Student: The target is a carrier domain-containing protein from Actinomycetes, possibly just one domain of it. Its sequence is: MQTTLQEEIRTFVLTTITDDMNHPLDTDEVTDDTTLGSSGIDLDSLSLIELTMRLERRFGVKFQDADIEPVGAMKLGDLVSDVIGRGATA

The starting design is a 67-residue minibinder: SPAWERYADTLPGAEAIYRDVRGQLAGESRAQREEVKSRLRRLAAATRSEFLRLYFQLVAAIVDELN

Predicted complex (target, then binder):
Amino acid sequence: MQTTLQEEIRTFVLTTITDDMNHPLDTDEVTDDTTLGSSGIDLDSLSLIELTMRLERRFGVKFQDADIEPVGAMKLGDLVSDVIGRGATA
Amino acid sequence: SPAWERYADTLPGAEAIYRDVRGQLAGESRAQREEVKSRLRRLAAATRSEFLRLYFQLVAAIVDELN
């Protein structure tokens, strides 16, 4: 089976949250419309920093300091698109 | 003494934050923790929120304890 870059980024985000950051998450309830912050997955500021750092390393993208807290207001689908827009490669 | 004690009077919930953050960071590598500290230094310098400034300072102190 082939996996799109979009699917790869999405899976990495969810796996990072659950497995690497040990954040409790019911992945069956998560959709592309679920937000990362307090209205959805409920990542705090530290978790947003760690998630963006791991995305940078895995996909070769850069988040400026000012870009980090706004991630909490993004939907999961919007974050995936944002990472691609920053030049992500597999 | 644990890093949260310095913040007990100024940061609401300092002990709970400390225990949660320390648990989260303990599973990371030394290099990952140092990168977190580096980014936190820059964010703490930029924020206008006293709560976030103290929060970031506590997290940086936890990194120093673990490393």

What is the site like?

Tutor: It is mostly helical, with the target's hydrophobic L46, I49, M53 and I68 bordered by acidic E50, E56 and D65 and basic R54 and R57. The binder meets it with its second, third and fourth helices. Every structure and every effect on binding here is computed, not measured.

Student: Should I expect Q24->F to leave binding intact, or change it?

Tutor: Change it, much for the worse, the prediction says. In the binder's second helix, Q24 hydrogen bonds to target E50. Phenylalanine adds bulk and cannot make that bond, but the variant has no reliably placed complex, so the cause is uncertain.

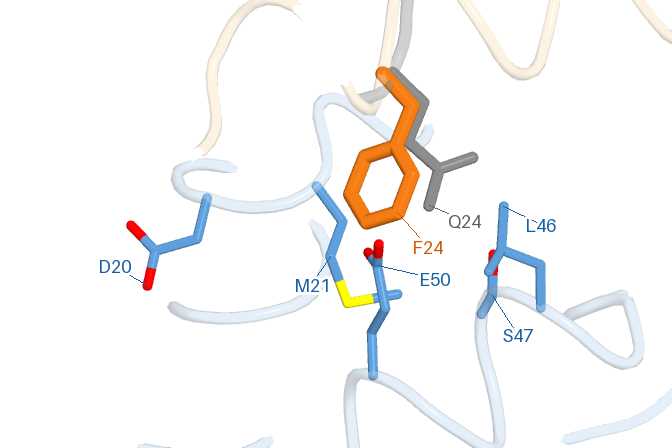
Q24->F is overlaid on the starting pose, with the old side chain gray, the new one orange and target residues, including L46 and E50, blue. Throughout, dashed lines are the polar contacts of just the one model drawn; the text follows the consensus of the predictions, so the two can differ.

Student: Is the R39->E variant worth synthesizing if my goal is tighter binding?

Tutor: No, it is predicted to bind far worse. R39, in the binder's third helix, forms salt bridges with target E56 and D65, hydrogen bonds to the backbone of target F63, and lies against target I49 and I68. No dependable pose emerges with glutamate, whose negative charge those acids would presumably repel.

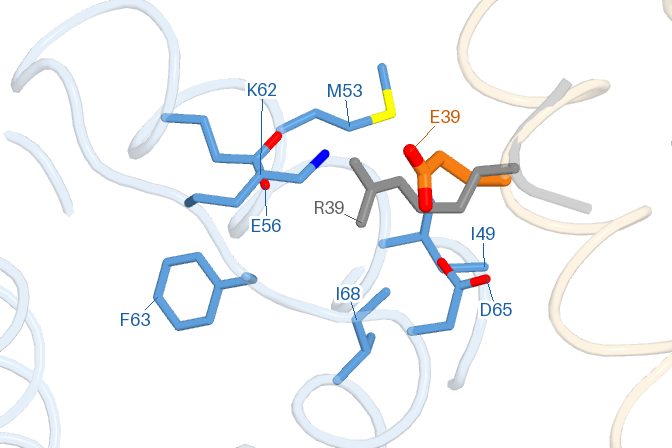
R39->E is overlaid on the starting pose near target E56, F63 and D65.

Student: Does R39->A favour binding or disfavour it?

Tutor: It strongly disfavours predicted binding, and the complex is again uncertain. Alanine brings no repelling charge, which suggests that losing arginine's reach and salt bridges is damaging enough.

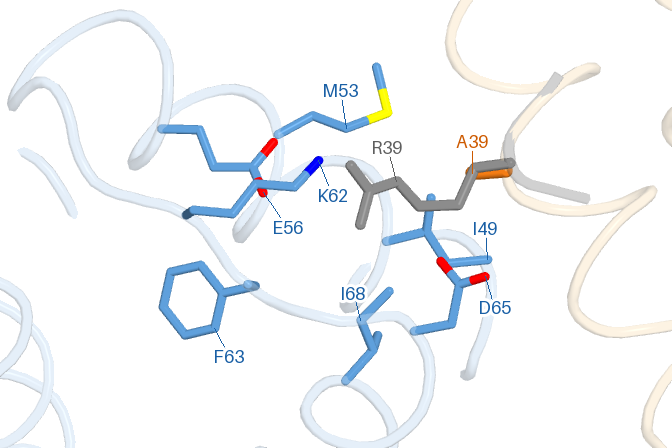
R39->A is overlaid on the starting pose near target I49, E56 and D65.

Student: Give me a call on L25->K + F56->V: keep, cut, or indifferent?

Tutor: Cut; modelled binding worsens. Binder L25, in the second helix, only grazes target L46 and E50, while binder F56, in the fourth, rests on target S45. One substitution adds a charge and the other removes a ring. Neither is isolated, and there is no trustworthy pose to help apportion the loss.

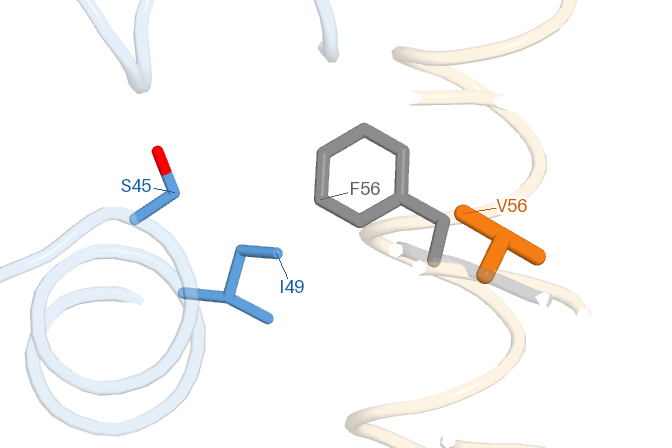
F56->V is overlaid on the starting pose beside target S45 and I49.

Student: Would F56->Y leave binding intact, or change it?

Tutor: Change it, with a large predicted gain, making this the best design so far. The ring now lies against target I49 instead of S45. Binder Q24 and L25 settle onto target L46, and binder Y55 onto target S45, although binder E28 loses its salt bridge to target R54 and binder R39 leaves target I49. The added hydroxyl may suit this partly polar surface and help reseat the helices.

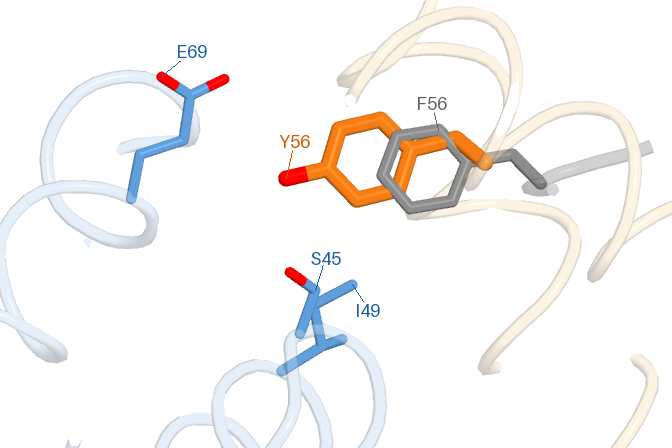
F56->Y is shown with target S45, I49 and E69.

Student: With that tyrosine carried forward, is Q24->L + E35->F worth making?

Tutor: No, expect far weaker binding. Binder Q24 touches target L46 and hydrogen bonds to target S47 and E50. Binder E35, in the third helix, touches target M53 and pairs with target R57. Hydrophobic replacements cannot supply those polar bonds, a plausible cause, though the variant cannot be placed with confidence.

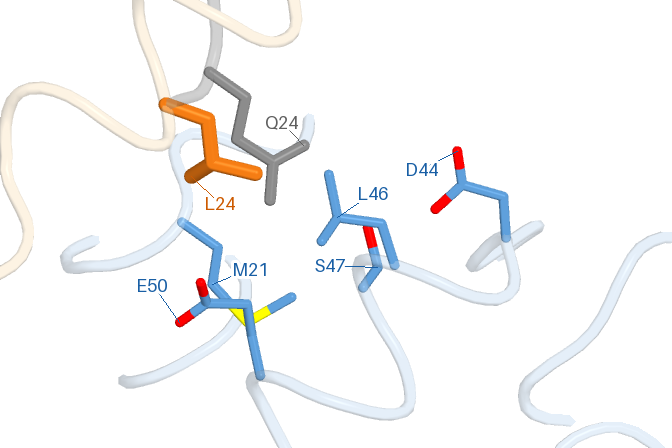
Q24->L is shown with target L46, S47 and E50.

Student: Does E28->Y favour binding or disfavour it?

Tutor: It disfavours it heavily in the prediction. E28, in a binder loop, sits near the like charge of target E50, and tyrosine replaces that with packing and a hydrogen bond. However, binder Q24 trades its bond with target E50 for one with target D44, binder V36 leaves target E50, and binder D20 approaches the like charge of target D44. These shifts may outweigh the local gain.

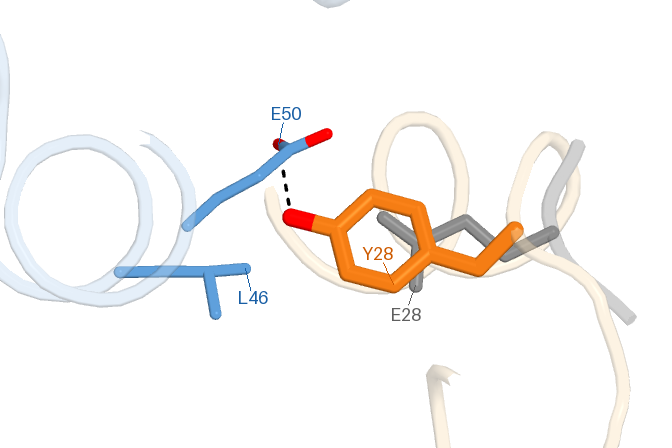
E28->Y is shown with target L46 and E50.

Student: Keep, cut, or indifferent on Q32->Y + A46->I?

Tutor: Keep; computed binding improves greatly, and both join the best design so far. They sit toward opposite ends of the binder's third helix. Q32 hardly reaches target R54, whereas tyrosine lies across target E50, M53 and R54 and hydrogen bonds to both charged residues. Binder A46 has no lasting contact, whereas isoleucine covers target D65 and A66. Binder E28 regains target R54, and binder R39 regains target I49 while losing its salt bridge to target D65. Both larger side chains seem to reach unused surface, so the credit belongs to the pair.

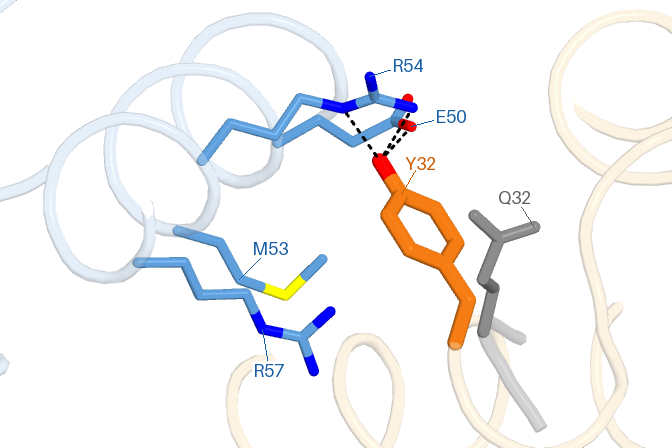
Q32->Y is shown with target E50, M53 and R54.

Student: Should I expect L52->Y to change binding?

Tutor: Yes, it is predicted to become far weaker. L52, in the binder's fourth helix, sits against target E69, while tyrosine only skims target S45 and E69. The ring may fit poorly, but so small a contact change does not explain so large a drop.

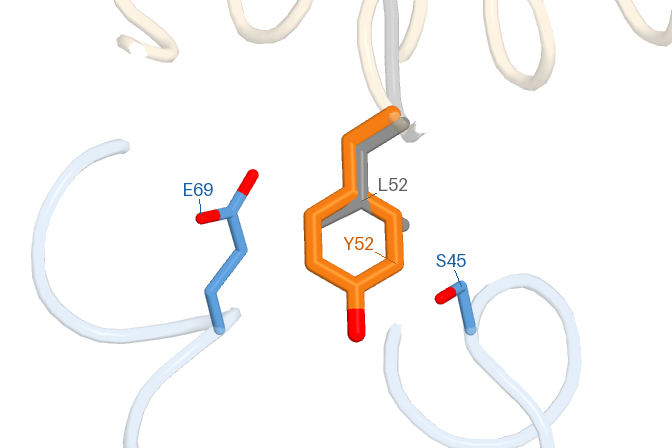
L52->Y is shown with target S45 and E69.

Student: Is Y32->F + L52->V worth synthesizing?

Tutor: No, modelled binding is far worse. Phenylalanine keeps the ring's packing and reaches target R57, but has no hydroxyl to bond with target E50 and R54. Valine scarcely reaches target E69. Binder T47 also loses a hydrogen bond to that residue, and binder L43 leaves target I68. Either substitution could be responsible.

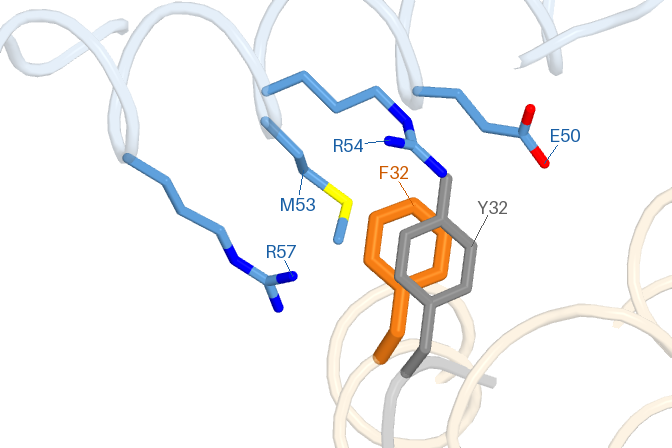
Y32->F is shown with target E50, M53, R54 and R57.

Student: Does R42->N favour binding or disfavour it?

Tutor: It disfavours it, by a large computed margin. R42, in the binder's third helix, lies against target D65 and forms a salt bridge with it. Asparagine still touches and hydrogen bonds to that aspartate, so the positive charge is probably what matters.

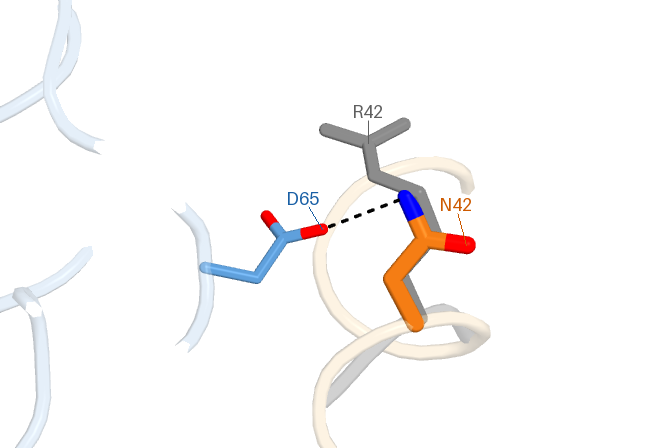
R42->N is shown with target D65.

Student: What is your call on I46->H?

Tutor: Cut; predicted binding worsens. Histidine does not hold isoleucine's contacts with target D65 and A66. Binder L43 also loses target I68, and binder T47 its bond to target E69. A branched hydrophobic side chain may steady this end of the helix.

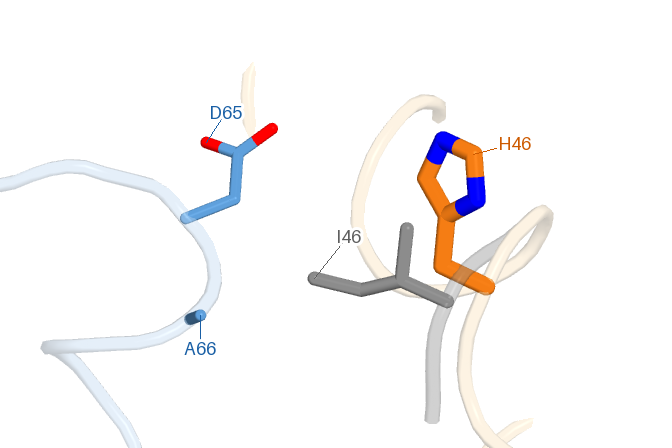
I46->H is shown with target D65 and A66.

Student: Will L40->A leave binding intact, or change it?

Tutor: Change it, for the better by prediction, so alanine enters the best design so far. L40, in the binder's third helix, presses on target I49, which alanine only brushes. Binder Q24 gives up its bond to target S47 but now touches target M21 and bonds to its backbone, and binder Y56 gains target S45. Perhaps removing bulk lets the neighbouring helices sit better.

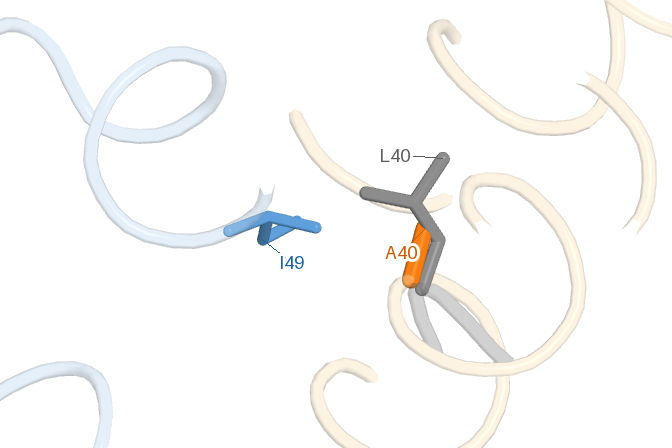
L40->A is shown with target I49.

Student: Is Q24->Y + V59->I worth making for tighter binding?

Tutor: No, it is expected to bind worse. Binder Q24 bonds to the backbones of target D20 and M21. Tyrosine keeps only the first of those bonds and exchanges target L46 for packing and a hydrogen bond with target E50. In the binder's fourth helix, isoleucine rests on target L46, which V59 only grazes, but binder L25 loses its contact there. The new contacts apparently do not repay the old ones.

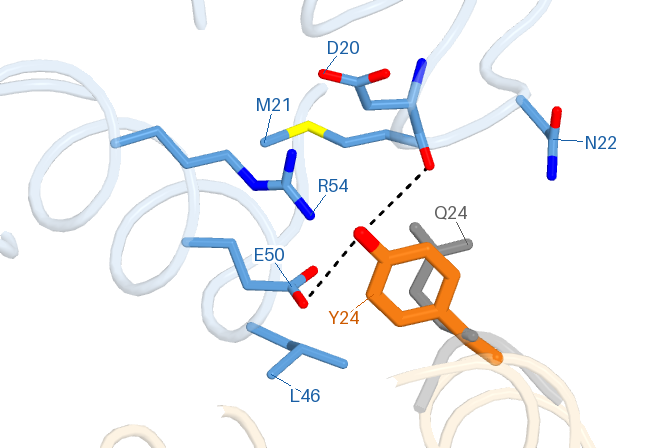
Q24->Y is shown with target D20, M21, L46 and E50.

Student: Does R39->M + L52->Y favour binding or disfavour it?

Tutor: It disfavours modelled binding. Methionine keeps arginine's packing against target I49 and M53 and adds target I68, but cannot form the salt bridge to target E56. Binder E35 gains a salt bridge with target R57 while nearing the like charge of target E56. The new tyrosine meets target S45 as binder Y56 leaves it. The missing charge may matter, but L52->Y is unfavourable alone in an earlier design, so the cause stays open.

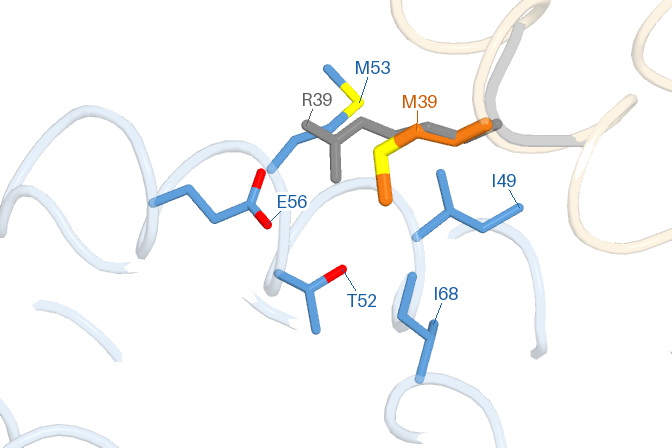
R39->M is shown with target I49, M53, E56 and I68.

Student: Give me a call on Q24->V + E28->Q.

Tutor: Indifferent; predicted binding is about flat, and neither is carried forward. Valine keeps target L46 but loses the contacts with target D20 and M21, and binder L25 slips off target L46. Glutamine gives up the salt bridge to target R54 but also removes the like charge beside target E50. Those effects may offset each other.

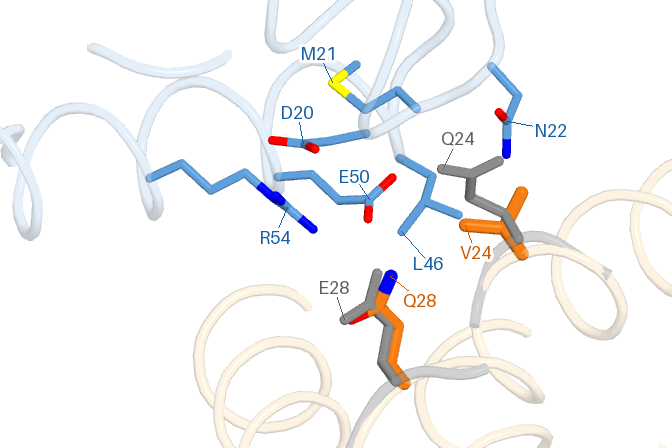
Q24->V + E28->Q is shown with target D20, M21, L46, E50 and R54.

Student: On the best design so far, should I expect R39->E to leave binding intact?

Tutor: No, computed binding falls sharply. Here binder R39 lies along target I49 and M53 and pairs with target E56, and glutamate again leaves no convincing pose. The improvements elsewhere apparently cannot compensate for an acid facing an acid.

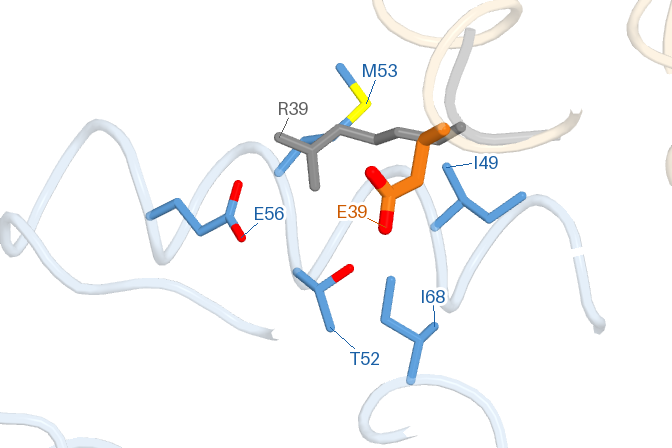
R39->E is shown with target I49, M53 and E56.

Student: Is Y32->W + L52->M worth synthesizing?

Tutor: Probably not; predicted binding looks unchanged, so neither is adopted. Tryptophan keeps tyrosine's packing and its bond to target E50, loses the bond to target R54, and reaches target R57. Methionine only skims target S45 and E69, as leucine does in this design. Binder Q24 shifts from target M21 to S47, binder L43 leaves target D65, and binder R39 nears the like charge of target K62, with no evident net cost.

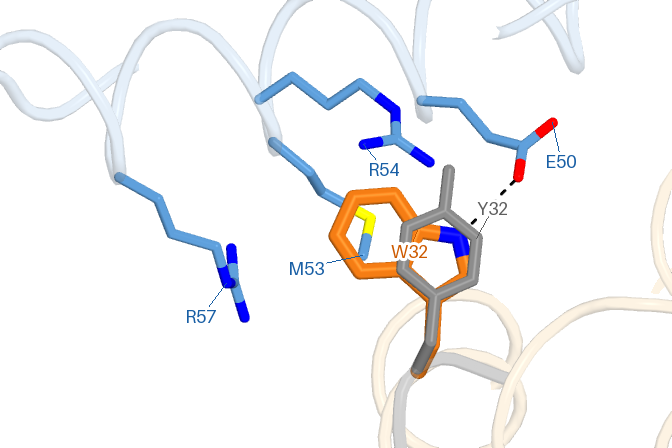
Y32->W is shown with target E50, M53, R54 and R57.

Student: Which design is best overall?

Tutor: The one carrying Q32->Y + L40->A + A46->I + F56->Y, which has a confidently modelled interface and is predicted to bind far better than the start. Its sequence is: SPAWERYADTLPGAEAIYRDVRGQLAGESRAYREEVKSRARRLAAITRSEFLRLYYQLVAAIVDELN

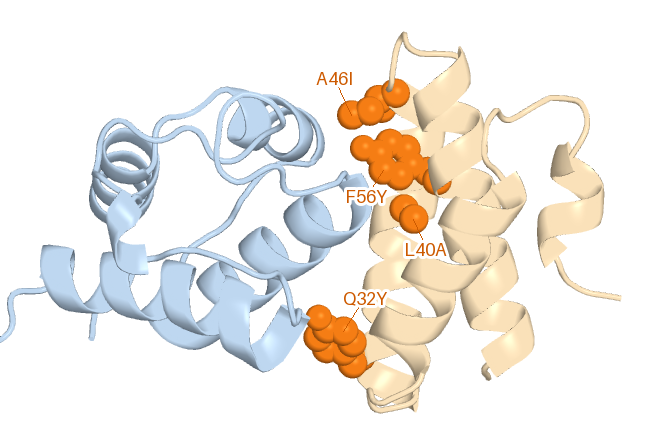
The whole final complex is shown with the target pale blue, the binder pale orange and the side chains that differ from the start as orange spheres.

Student: So what does this target want from a binder?

Tutor: The predictions favour arginines at binder positions 39 and 42, facing target E56 and D65, and tyrosine at binder 56, which in the final complex touches target S45 and I49 and hydrogen bonds to target E69. They also favour a pair introduced together: a hydrogen-bonding aromatic at binder 32, across target E50, M53 and R54, and isoleucine at binder 46, over target D65 and A66. Binder V21, L25, V36, L43 and Y55 cover the hydrophobic patch, while binder 40 does better with small alanine than with leucine.

They argue against removing either arginine's charge, and against histidine at binder 46 or tyrosine at binder 28 or 52. Variants with an aromatic at binder 24 also fare worse, so glutamine is the safer choice there. A new local contact can cost others nearby, so judge each substitution across the whole predicted interface.